Swapping side chains on a minibinder for a DUF3786 protein

The target is a DUF3786 domain-containing protein from unclassified Euryarchaeota.

Target sequence: MGEDRWLAGAFEKVKEALSHRDVSTIASGSGGALEDGSIRLRVLNRIALISTEGWSVVWQDGGEPDPDMKVVLLHYLLGAPGRLDGTLISYRDVEGGSLYYSVFHQRAIAPMVNMFENDPAALDRSAIALGGARVQRGDMSFDFLFFPFLLVNISFWKGDEEVPTTGNILFDASAARALRAEDLAHLSGDFVRYLRRGKM

Starting binder sequence: MKLKDLTYVQKEIVKIFAWGRSPKQAFEIINPYLEEEGMSKVPLEEVERVDKLYEEELKGKTSSEVREILKSL

This is the structural model for those sequences.
């Protein structure tokens, strides 16, 4: 499994770092709410509950995120971006993004464009079901608050006989303050899986 | 090979390993990147040499820790 090295020790390291931080500051910087020793954080159309005593992560409505999403969420908390910047950046603009772009493209861009090409109506329904807000960009586009201070935009341009269909995933610049290229590649791959299923 | 002697390209390969990629995957990631940057591609054997160093010297470190080590070199 290609992610074994990335996950090795990742939970323990990020949990240790979080344990040295002020919990109230983590909550406010993430856009979450501190309640009874847990942070409540919106993640797309679900609520994550994060214990501040052990940094365990569960969904409020049952179950828990996949291990890579838990690590991304904890890195986001540690990053505590504090606000959205209001400016979109590309994956390549993030540290390590040019180096790792082929993985991001293969995991997220390519399959997402394929979904639009094959069944744009189904993709539209999935985007709405995940809490996407329609925006004017290309032929179809949505903004998502993946986390309260991490916005993801997806946009599509329908091709024709001479020009292929294209699409992109962009991030609010706050993503570069909170997360790194590997985090965003995991997040984006998971996000595209959610779009395919129509749910988290 | 020693960490202090890593070339620019070898450091980039180390970053890919810190992201959890196998040597074959790292080979497939690094070469399109190098081509885009106008640099010479590397053979799989070179990537495997860097992997051996990674496993000996950097095993168990997070990607953030590896980046800080590389910056200090």
């Amino acid at each position: 499994m290609g992610e074994d090295r990335w996950l090795a020790g990742a939970f323990e390291k990020v949990k240790e770092a979080l344990s040295h931080r002020d919990v109230s500051t983590i909550a406010s910087g993430s856009g979450g709410a501190l309640e009874d020793g847990s942070i409540r954080l919106r993640v797309l159309n679900r609520i994550a509950l994060i214990s501040t005593e052990g940094w365990s992560v569960v969904w409020q409505d049952g179950g828990e995120p996949d291990p890579d999403m838990k690590v991304v969420l904890l890195h986001y908390l540690l990053g505590a971006p504090g606000r959205l910047d209001g400016t979109l950046i590309s994956y390549r603009d993030v540290e390590g993004g040019s180096l790792y772009y082929s993985v991001f493209h293969q995991r997220a861009i390519a399959p997402m464009v394929n979904m639009f090409e094959n069944d744009p109506a189904a993709l539209d329904r999935s985007a709405i079901a995940l809490g996407g807000a329609r925006v004017q960009r290309g032929d179809m586009s949505f903004d998502f608050l993946f986390f309260p201070f991490l916005l993801v935009n997806i946009s599509f341009w329908k091709g024709d006989e001479e020009v292929p269909t294209t699409g992109n995933i962009l991030f609010d610049a706050s993503a570069a303050r909170a997360l790194r290229a590997e985090d965003l590649a995991h997040l984006s791959g998971d996000f595209v899986r959610y779009l395919r299923r129509g749910k988290m | 090979m020693k960490l202090k002697d890593l070339t620019y390209v070898q450091k980039e390969i180390v970053k890919i390993f810190a992201w959890g990629r196998s040597p074959k995957q790292a080979f497939e990631i690094i070469n399109p990147y190098l081509e885009e940057e106008g640099m010479s591609k590397v053979p799989l054997e070179e990537v495997e040499r860097v992997d051996k160093l990674y496993e000996e010297e950097l095993k168990g470190k997070t990607s953030s820790e590896v980046r800080e080590i590389l910056k200090s070199l």

Every structure and outcome here is computed, and none has been confirmed by experiment.

1. In which direction does the binder mutant p.Phe17Met + p.Ile29Leu push binding? Result: Sharply downward, as predicted against the starting design, which remains the running best. Originally, Phe17 grazes target Arg5 and Ile29 rests against target Val103. Both swaps keep hydrophobic character but alter shape. The mutant cannot be placed reliably, so the cause is unclear.

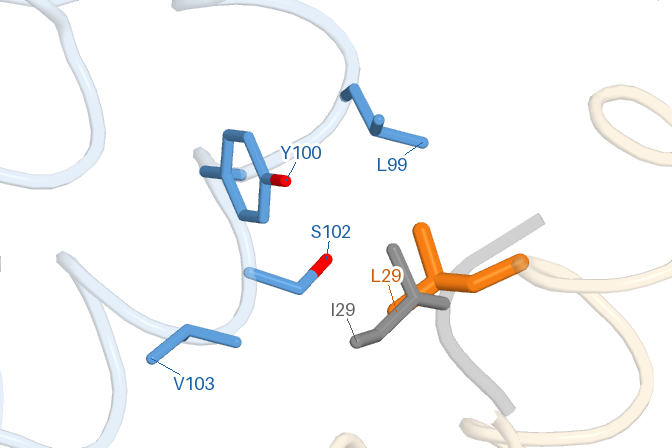
The p.Ile29Leu swap is shown near target Leu99, Tyr100 and Val103, with the old side chain gray, the new one orange and target residues blue. Dashes in these pictures mark polar contacts in a single prediction; a bond that most other predictions lack is treated as absent in the text.

2. Does p.Glu12Asp + p.Pro32Ala retain, exceed or fall short of the running best's binding? Result: It far exceeds it in the prediction, and both swaps carry forward. Asp12 lies against target Leu99 as glutamate does, while Ala32 gains a faint contact with target Ser102. These contacts hardly explain the gain, though removing proline may let the binder's second helix form more regularly.

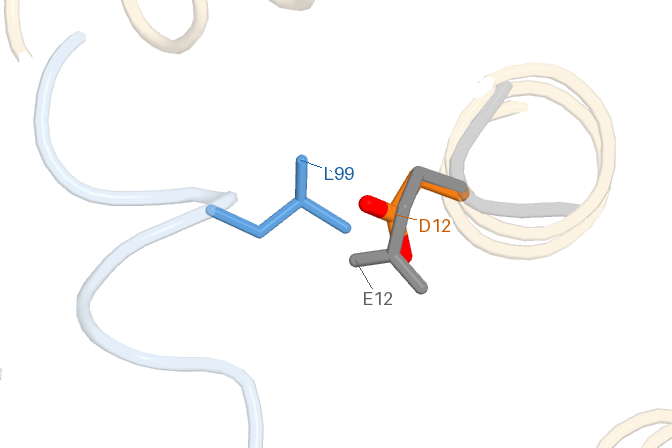
The p.Glu12Asp swap is shown beside target Leu99.

3. True or false: would p.Arg21Asp + p.Arg67Asp favor binding relative to the running best? Result: True, by a large predicted margin, and both swaps are kept. In the binder's loop, Arg21 pairs with target Glu3 but sits near the like-charged target Arg107. Asp21 gives up both and hydrogen-bonds to target Tyr100. In the fourth helix, Asp67 trades a salt bridge to target Glu95 for one to target Arg180, previously a like-charged neighbor. Relief of repulsion plausibly explains the gain.

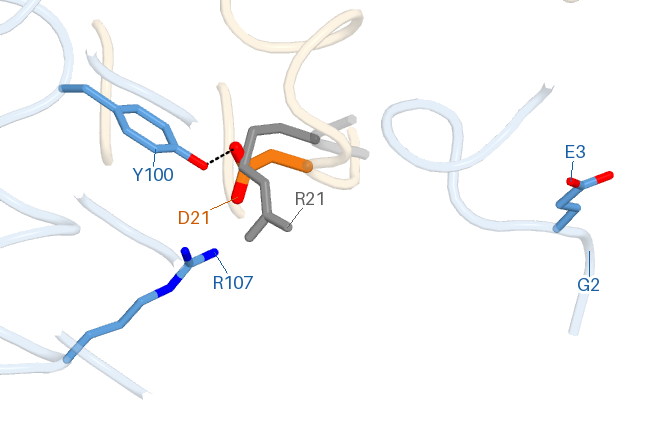
The p.Arg21Asp swap is shown with target Glu3, Tyr100 and Arg107.

4. Would you expect p.Asp21Glu + p.Tyr54Trp to destabilize the complex? Result: Yes, it is predicted to be less stable, so the running best stands. The longer Glu21 keeps the hydrogen bond to target Tyr100 and reaches target Arg107 for a salt bridge. However, bulky Trp54 in the third helix only skims target Arg5, and binder Glu55 also loses its packing there, perhaps outweighing the new bridge.

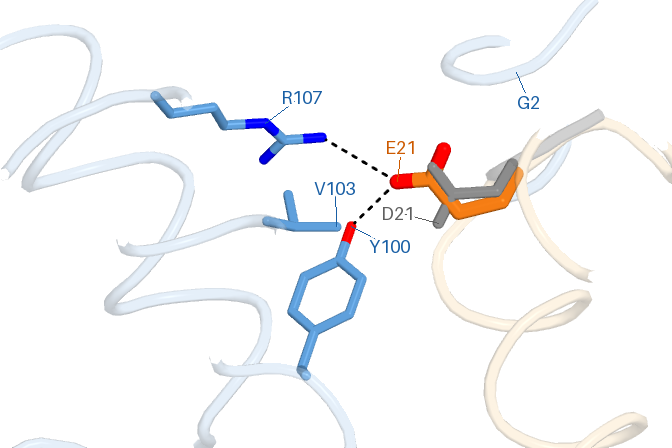
The p.Asp21Glu swap is shown with target Tyr100, Val103 and Arg107.

5. In which direction does p.Glu55Asp + p.Ser63Leu push binding? Result: Steeply downward in the prediction, and neither swap is kept. The shorter Asp55 holds its salt bridge to target Arg5 but no longer lies against it. Leu63 replaces a hydrogen bond to target Glu182 with a greasy contact, probably a poor match for a carboxylate. Binder Trp19 also loses its hydrogen bond to that glutamate.

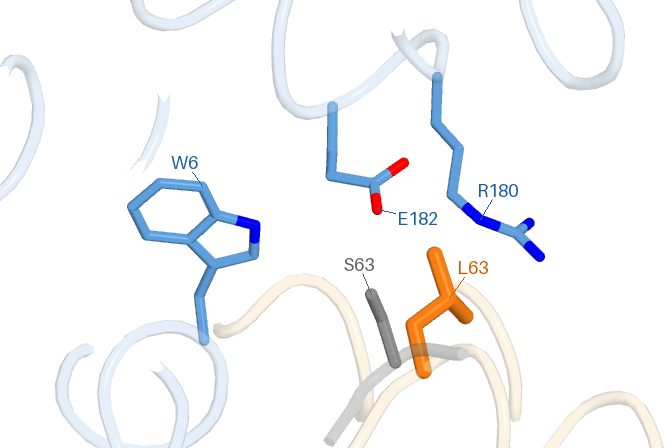
The p.Ser63Leu swap is shown with target Trp6, Arg180 and Glu182.

6. Does p.Asp12Glu + p.Trp19Phe + p.Ser22Asn + p.Tyr33Phe retain, exceed or fall short of the running best's binding? Result: It is predicted to exceed it and becomes the running best. In the first helix, Phe19 still meets target Tyr100 and Glu182, without tryptophan's hydrogen bond or its reach to target Gly96 and Leu99. Glu12 and Phe33 preserve their predecessors' contacts, and Asn22 brushes the target's N-terminus. Packing around target Arg5 recedes, while binder Ser63 and Ser64 engage target Arg180. The smaller ring may let the fourth helix settle closer, but no swap is isolated.

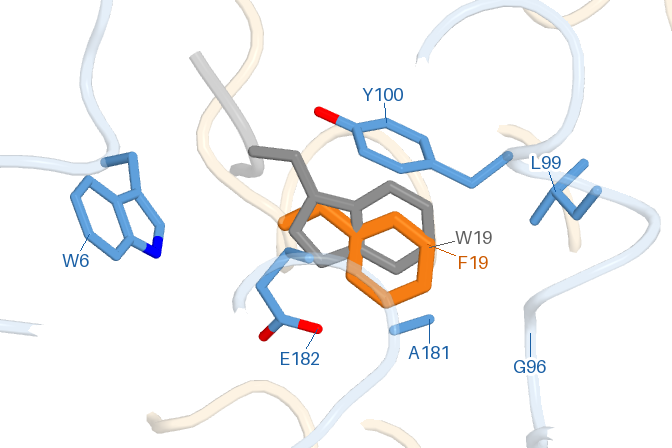
The p.Trp19Phe swap is shown with target Gly96, Leu99, Tyr100 and Glu182.

7. True or false: would p.Phe19Leu + p.Asp21Glu + p.Asn22Met + p.Pro23Asp favor binding over the running best? Result: False; predicted binding suffers greatly, and the mutant is dropped. In the running best, Phe19 and Asp21 both hold target Tyr100, while Asn22 and Pro23 lightly touch target Arg5. Rebuilding this stretch may disturb the loop, but no trustworthy placement emerges to show how.

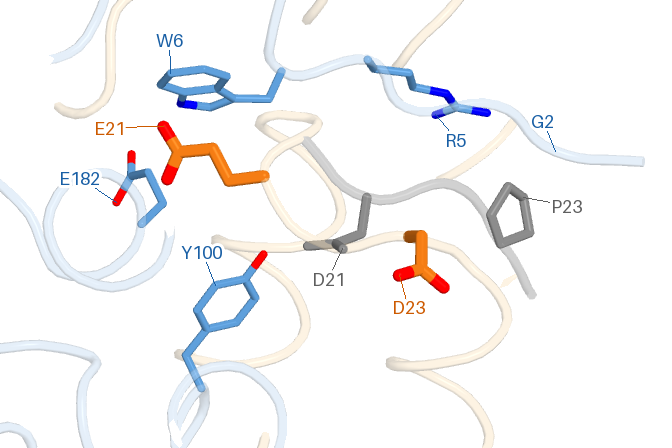
The p.Asp21Glu + p.Pro23Asp swaps are laid onto the earlier design's pose near target Arg5, Trp6 and Tyr100.

8. Would you expect p.Glu12Arg + p.Ala18Val + p.Phe19Ser + p.Lys24Gln to destabilize the complex? Result: Yes, severely by prediction, so nothing carries forward. The mutant's position on the target is uncertain. Serine is probably too small to replace the ring against target Tyr100 and Glu182, although the charge reversal beside target Leu99 or the branched valine within a helix could also matter.

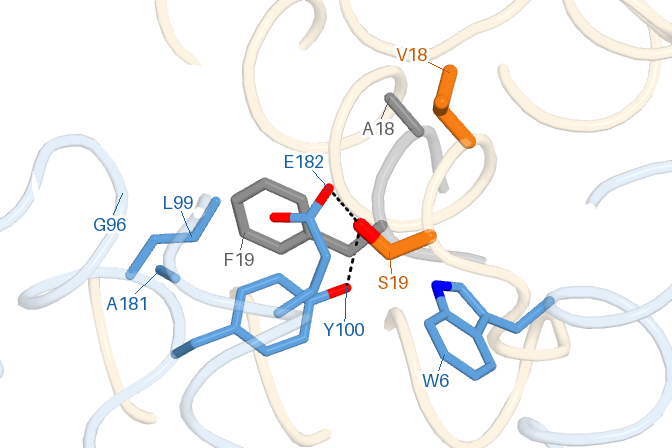
The p.Phe19Ser + p.Ala18Val swaps are shown with target Trp6, Tyr100 and Glu182.

9. In which direction does p.Gly60Asn + p.Ser63Asn push binding? Result: Far downward in the model, leaving the running best unchanged. Asn60 loses the backbone hydrogen bond that glycine makes to target Lys13. Asn63 still bonds to target Glu182 but merely leans on target Arg180, to which serine hydrogen-bonds. This loop and the adjoining helix may need small residues to approach closely.

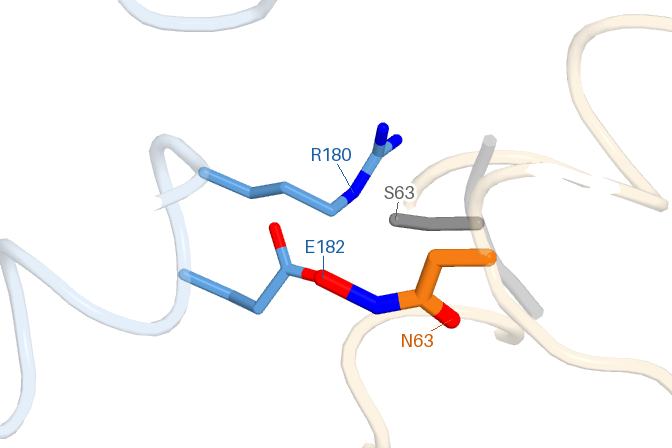
The p.Ser63Asn swap is shown with target Arg180 and Glu182.

10. Does p.Glu12Ala + p.Asp51Pro retain, exceed or fall short of the running best's binding? Result: It is predicted to fall far short and is set aside. The swaps remove side chains that meet target Leu99 and form a salt bridge with target Arg5, respectively. Proline may also distort the third helix, though the modeled complex is too uncertain to tell.

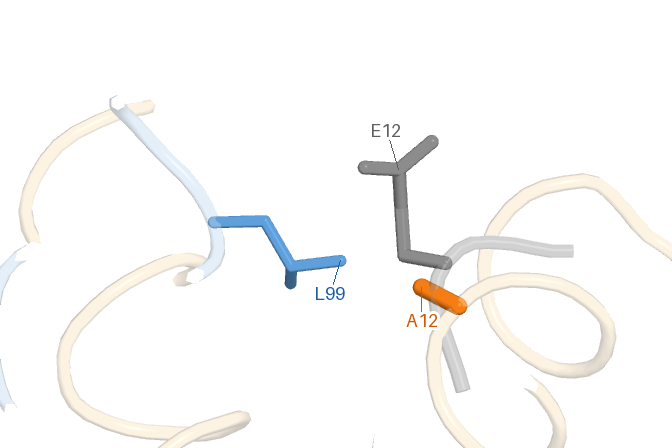
The p.Glu12Ala swap is shown beside target Leu99.

11. True or false: would p.Gly20Ile + p.Asn22Leu + p.Lys24Phe + p.Ser63Trp favor binding over the running best? Result: False; computed binding is much weaker, and the swaps are discarded. The binder shifts, losing the backbone hydrogen bond from Gly20 to target Trp6 and the hold of Asp21 on target Tyr100. Trp63 spreads across target Trp6, Arg180 and Glu182, and new backbone bonds form elsewhere. The added bulk seems to force a poorer fit despite these contacts.

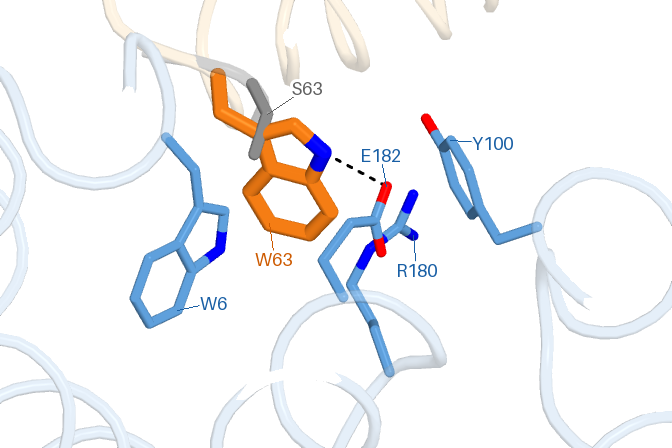
The p.Ser63Trp swap is shown with target Trp6, Arg180 and Glu182, the old binder laid onto the new pose.

12. Would you expect p.Phe19Leu + p.Phe33Tyr to destabilize the complex? Result: Yes, a large loss is predicted, and both phenylalanines stay. Leu19 still meets target Tyr100 and Glu182, and Tyr33 still meets target Ser98 and Leu99, while binder Ser64 slips off target Arg180. The contacts explain little, but a flat ring may suit target Tyr100 better than leucine does.

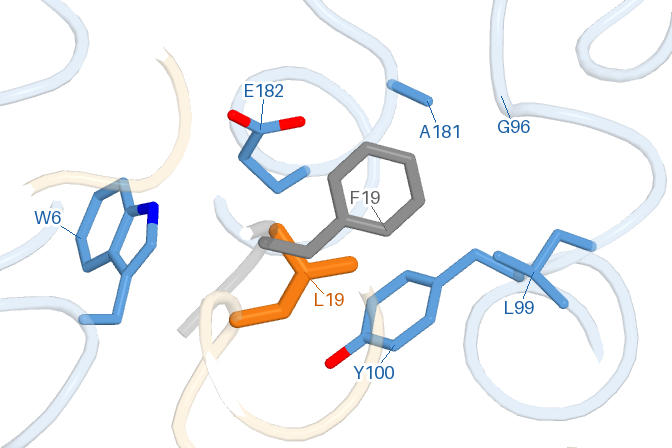
The p.Phe19Leu swap is shown with target Trp6, Tyr100 and Glu182.

13. In which direction does p.Phe19Thr + p.Asn22Ser push binding? Result: Strongly downward by prediction, so the running best holds. Thr19 keeps the ring's partners and adds a hydrogen bond to target Tyr100, while Ser22 stays peripheral. A hydrogen bond to target Arg180 passes from binder Ser63 to Ser64. The added polar contact probably cannot repay the lost aromatic surface.

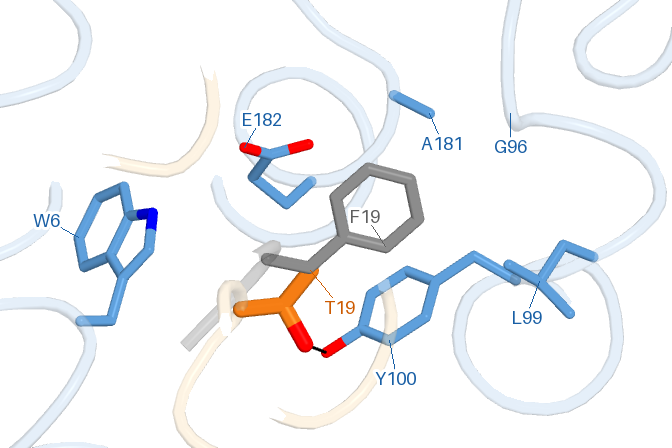
The p.Phe19Thr swap is shown with target Leu99, Tyr100 and Glu182.

14. Does p.Phe19Trp + p.Asn22Ser + p.Ser63Ala + p.Asp67Tyr retain, exceed or fall short of the running best's binding? Result: Its modeled binding falls far short, and it is not kept. Trp19 regains target Gly96 and Leu99, but Ala63 loses the hydrogen bonds to target Arg180 and Glu182. Tyr67 bonds to target Glu95 and forfeits the salt bridge to target Arg180. Since earlier running bests carry Trp19 and Ser22, the fourth-helix swaps are the likelier cause.

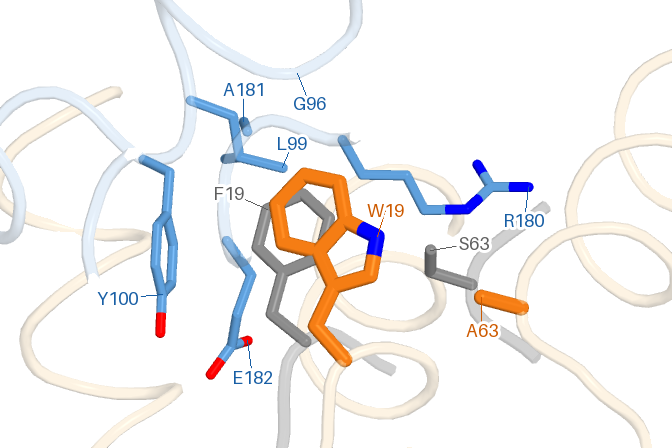
The p.Phe19Trp + p.Ser63Ala swaps are shown with target Leu99, Tyr100, Arg180 and Glu182.

15. True or false: would p.Gly20Tyr + p.Asp51Pro + p.Lys61Arg + p.Ser63Asp favor binding over the running best? Result: False; predicted binding drops greatly, and no swap is adopted. The mutant has no dependable placement. Tyr20 could crowd the backbone contact with target Trp6, Pro51 removes the charge that pairs with target Arg5, and Asp63 could repel target Glu182.

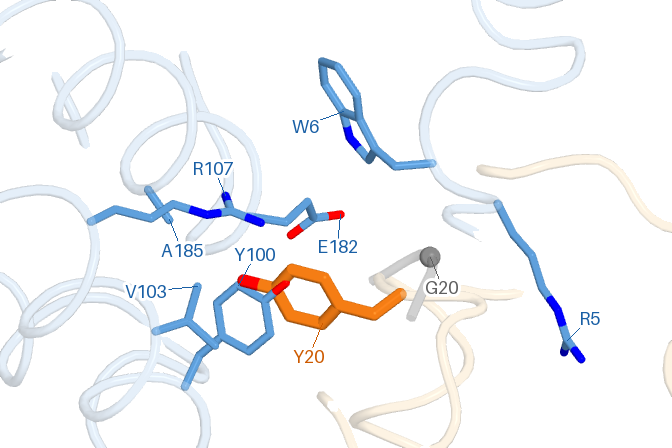
The p.Gly20Tyr swap is laid onto the earlier design's pose near target Arg5, Trp6 and Tyr100.

The overall best is mutant 6, predicted to bind far better than the starting design. Its net changes are p.Trp19Phe + p.Arg21Asp + p.Ser22Asn + p.Pro32Ala + p.Tyr33Phe + p.Arg67Asp.

Final binder sequence: MKLKDLTYVQKEIVKIFAFGDNPKQAFEIINAFLEEEGMSKVPLEEVERVDKLYEEELKGKTSSEVDEILKSL

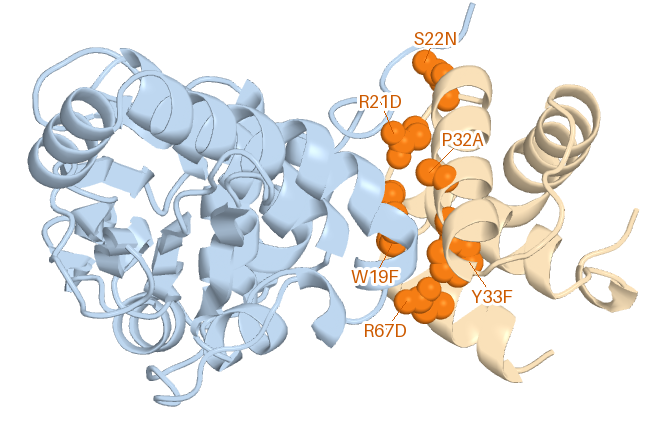
The final complex shows the target in pale blue and the binder in pale orange, with side chains that differ from the start as orange spheres.

What does this target want? Every mutant combines swaps, so preferences at single positions are inferences. The predictions favor an aromatic Phe19 against target Tyr100 and Glu182, followed by Gly20 for backbone pairing with target Trp6 and a short, acidic Asp21. Binder Glu12, Lys15, Ile16 and Phe33 surround target Leu99, while hydrophobic Ile29 covers target Tyr100 and Val103.

Around that core, the predictions favor a small, polar Ser63 at target Arg180 and Glu182, Gly60 beside target Lys13, and acids facing the target's arginines: binder Asp67 at Arg180, Asp51 and Glu55 at Arg5, and Glu36 at Arg92. They disfavor binders with arginine at 21 and 67, nonaromatic residues at 19, bulk at 20, replacements for Ser63, or proline at helical positions 32 and 51.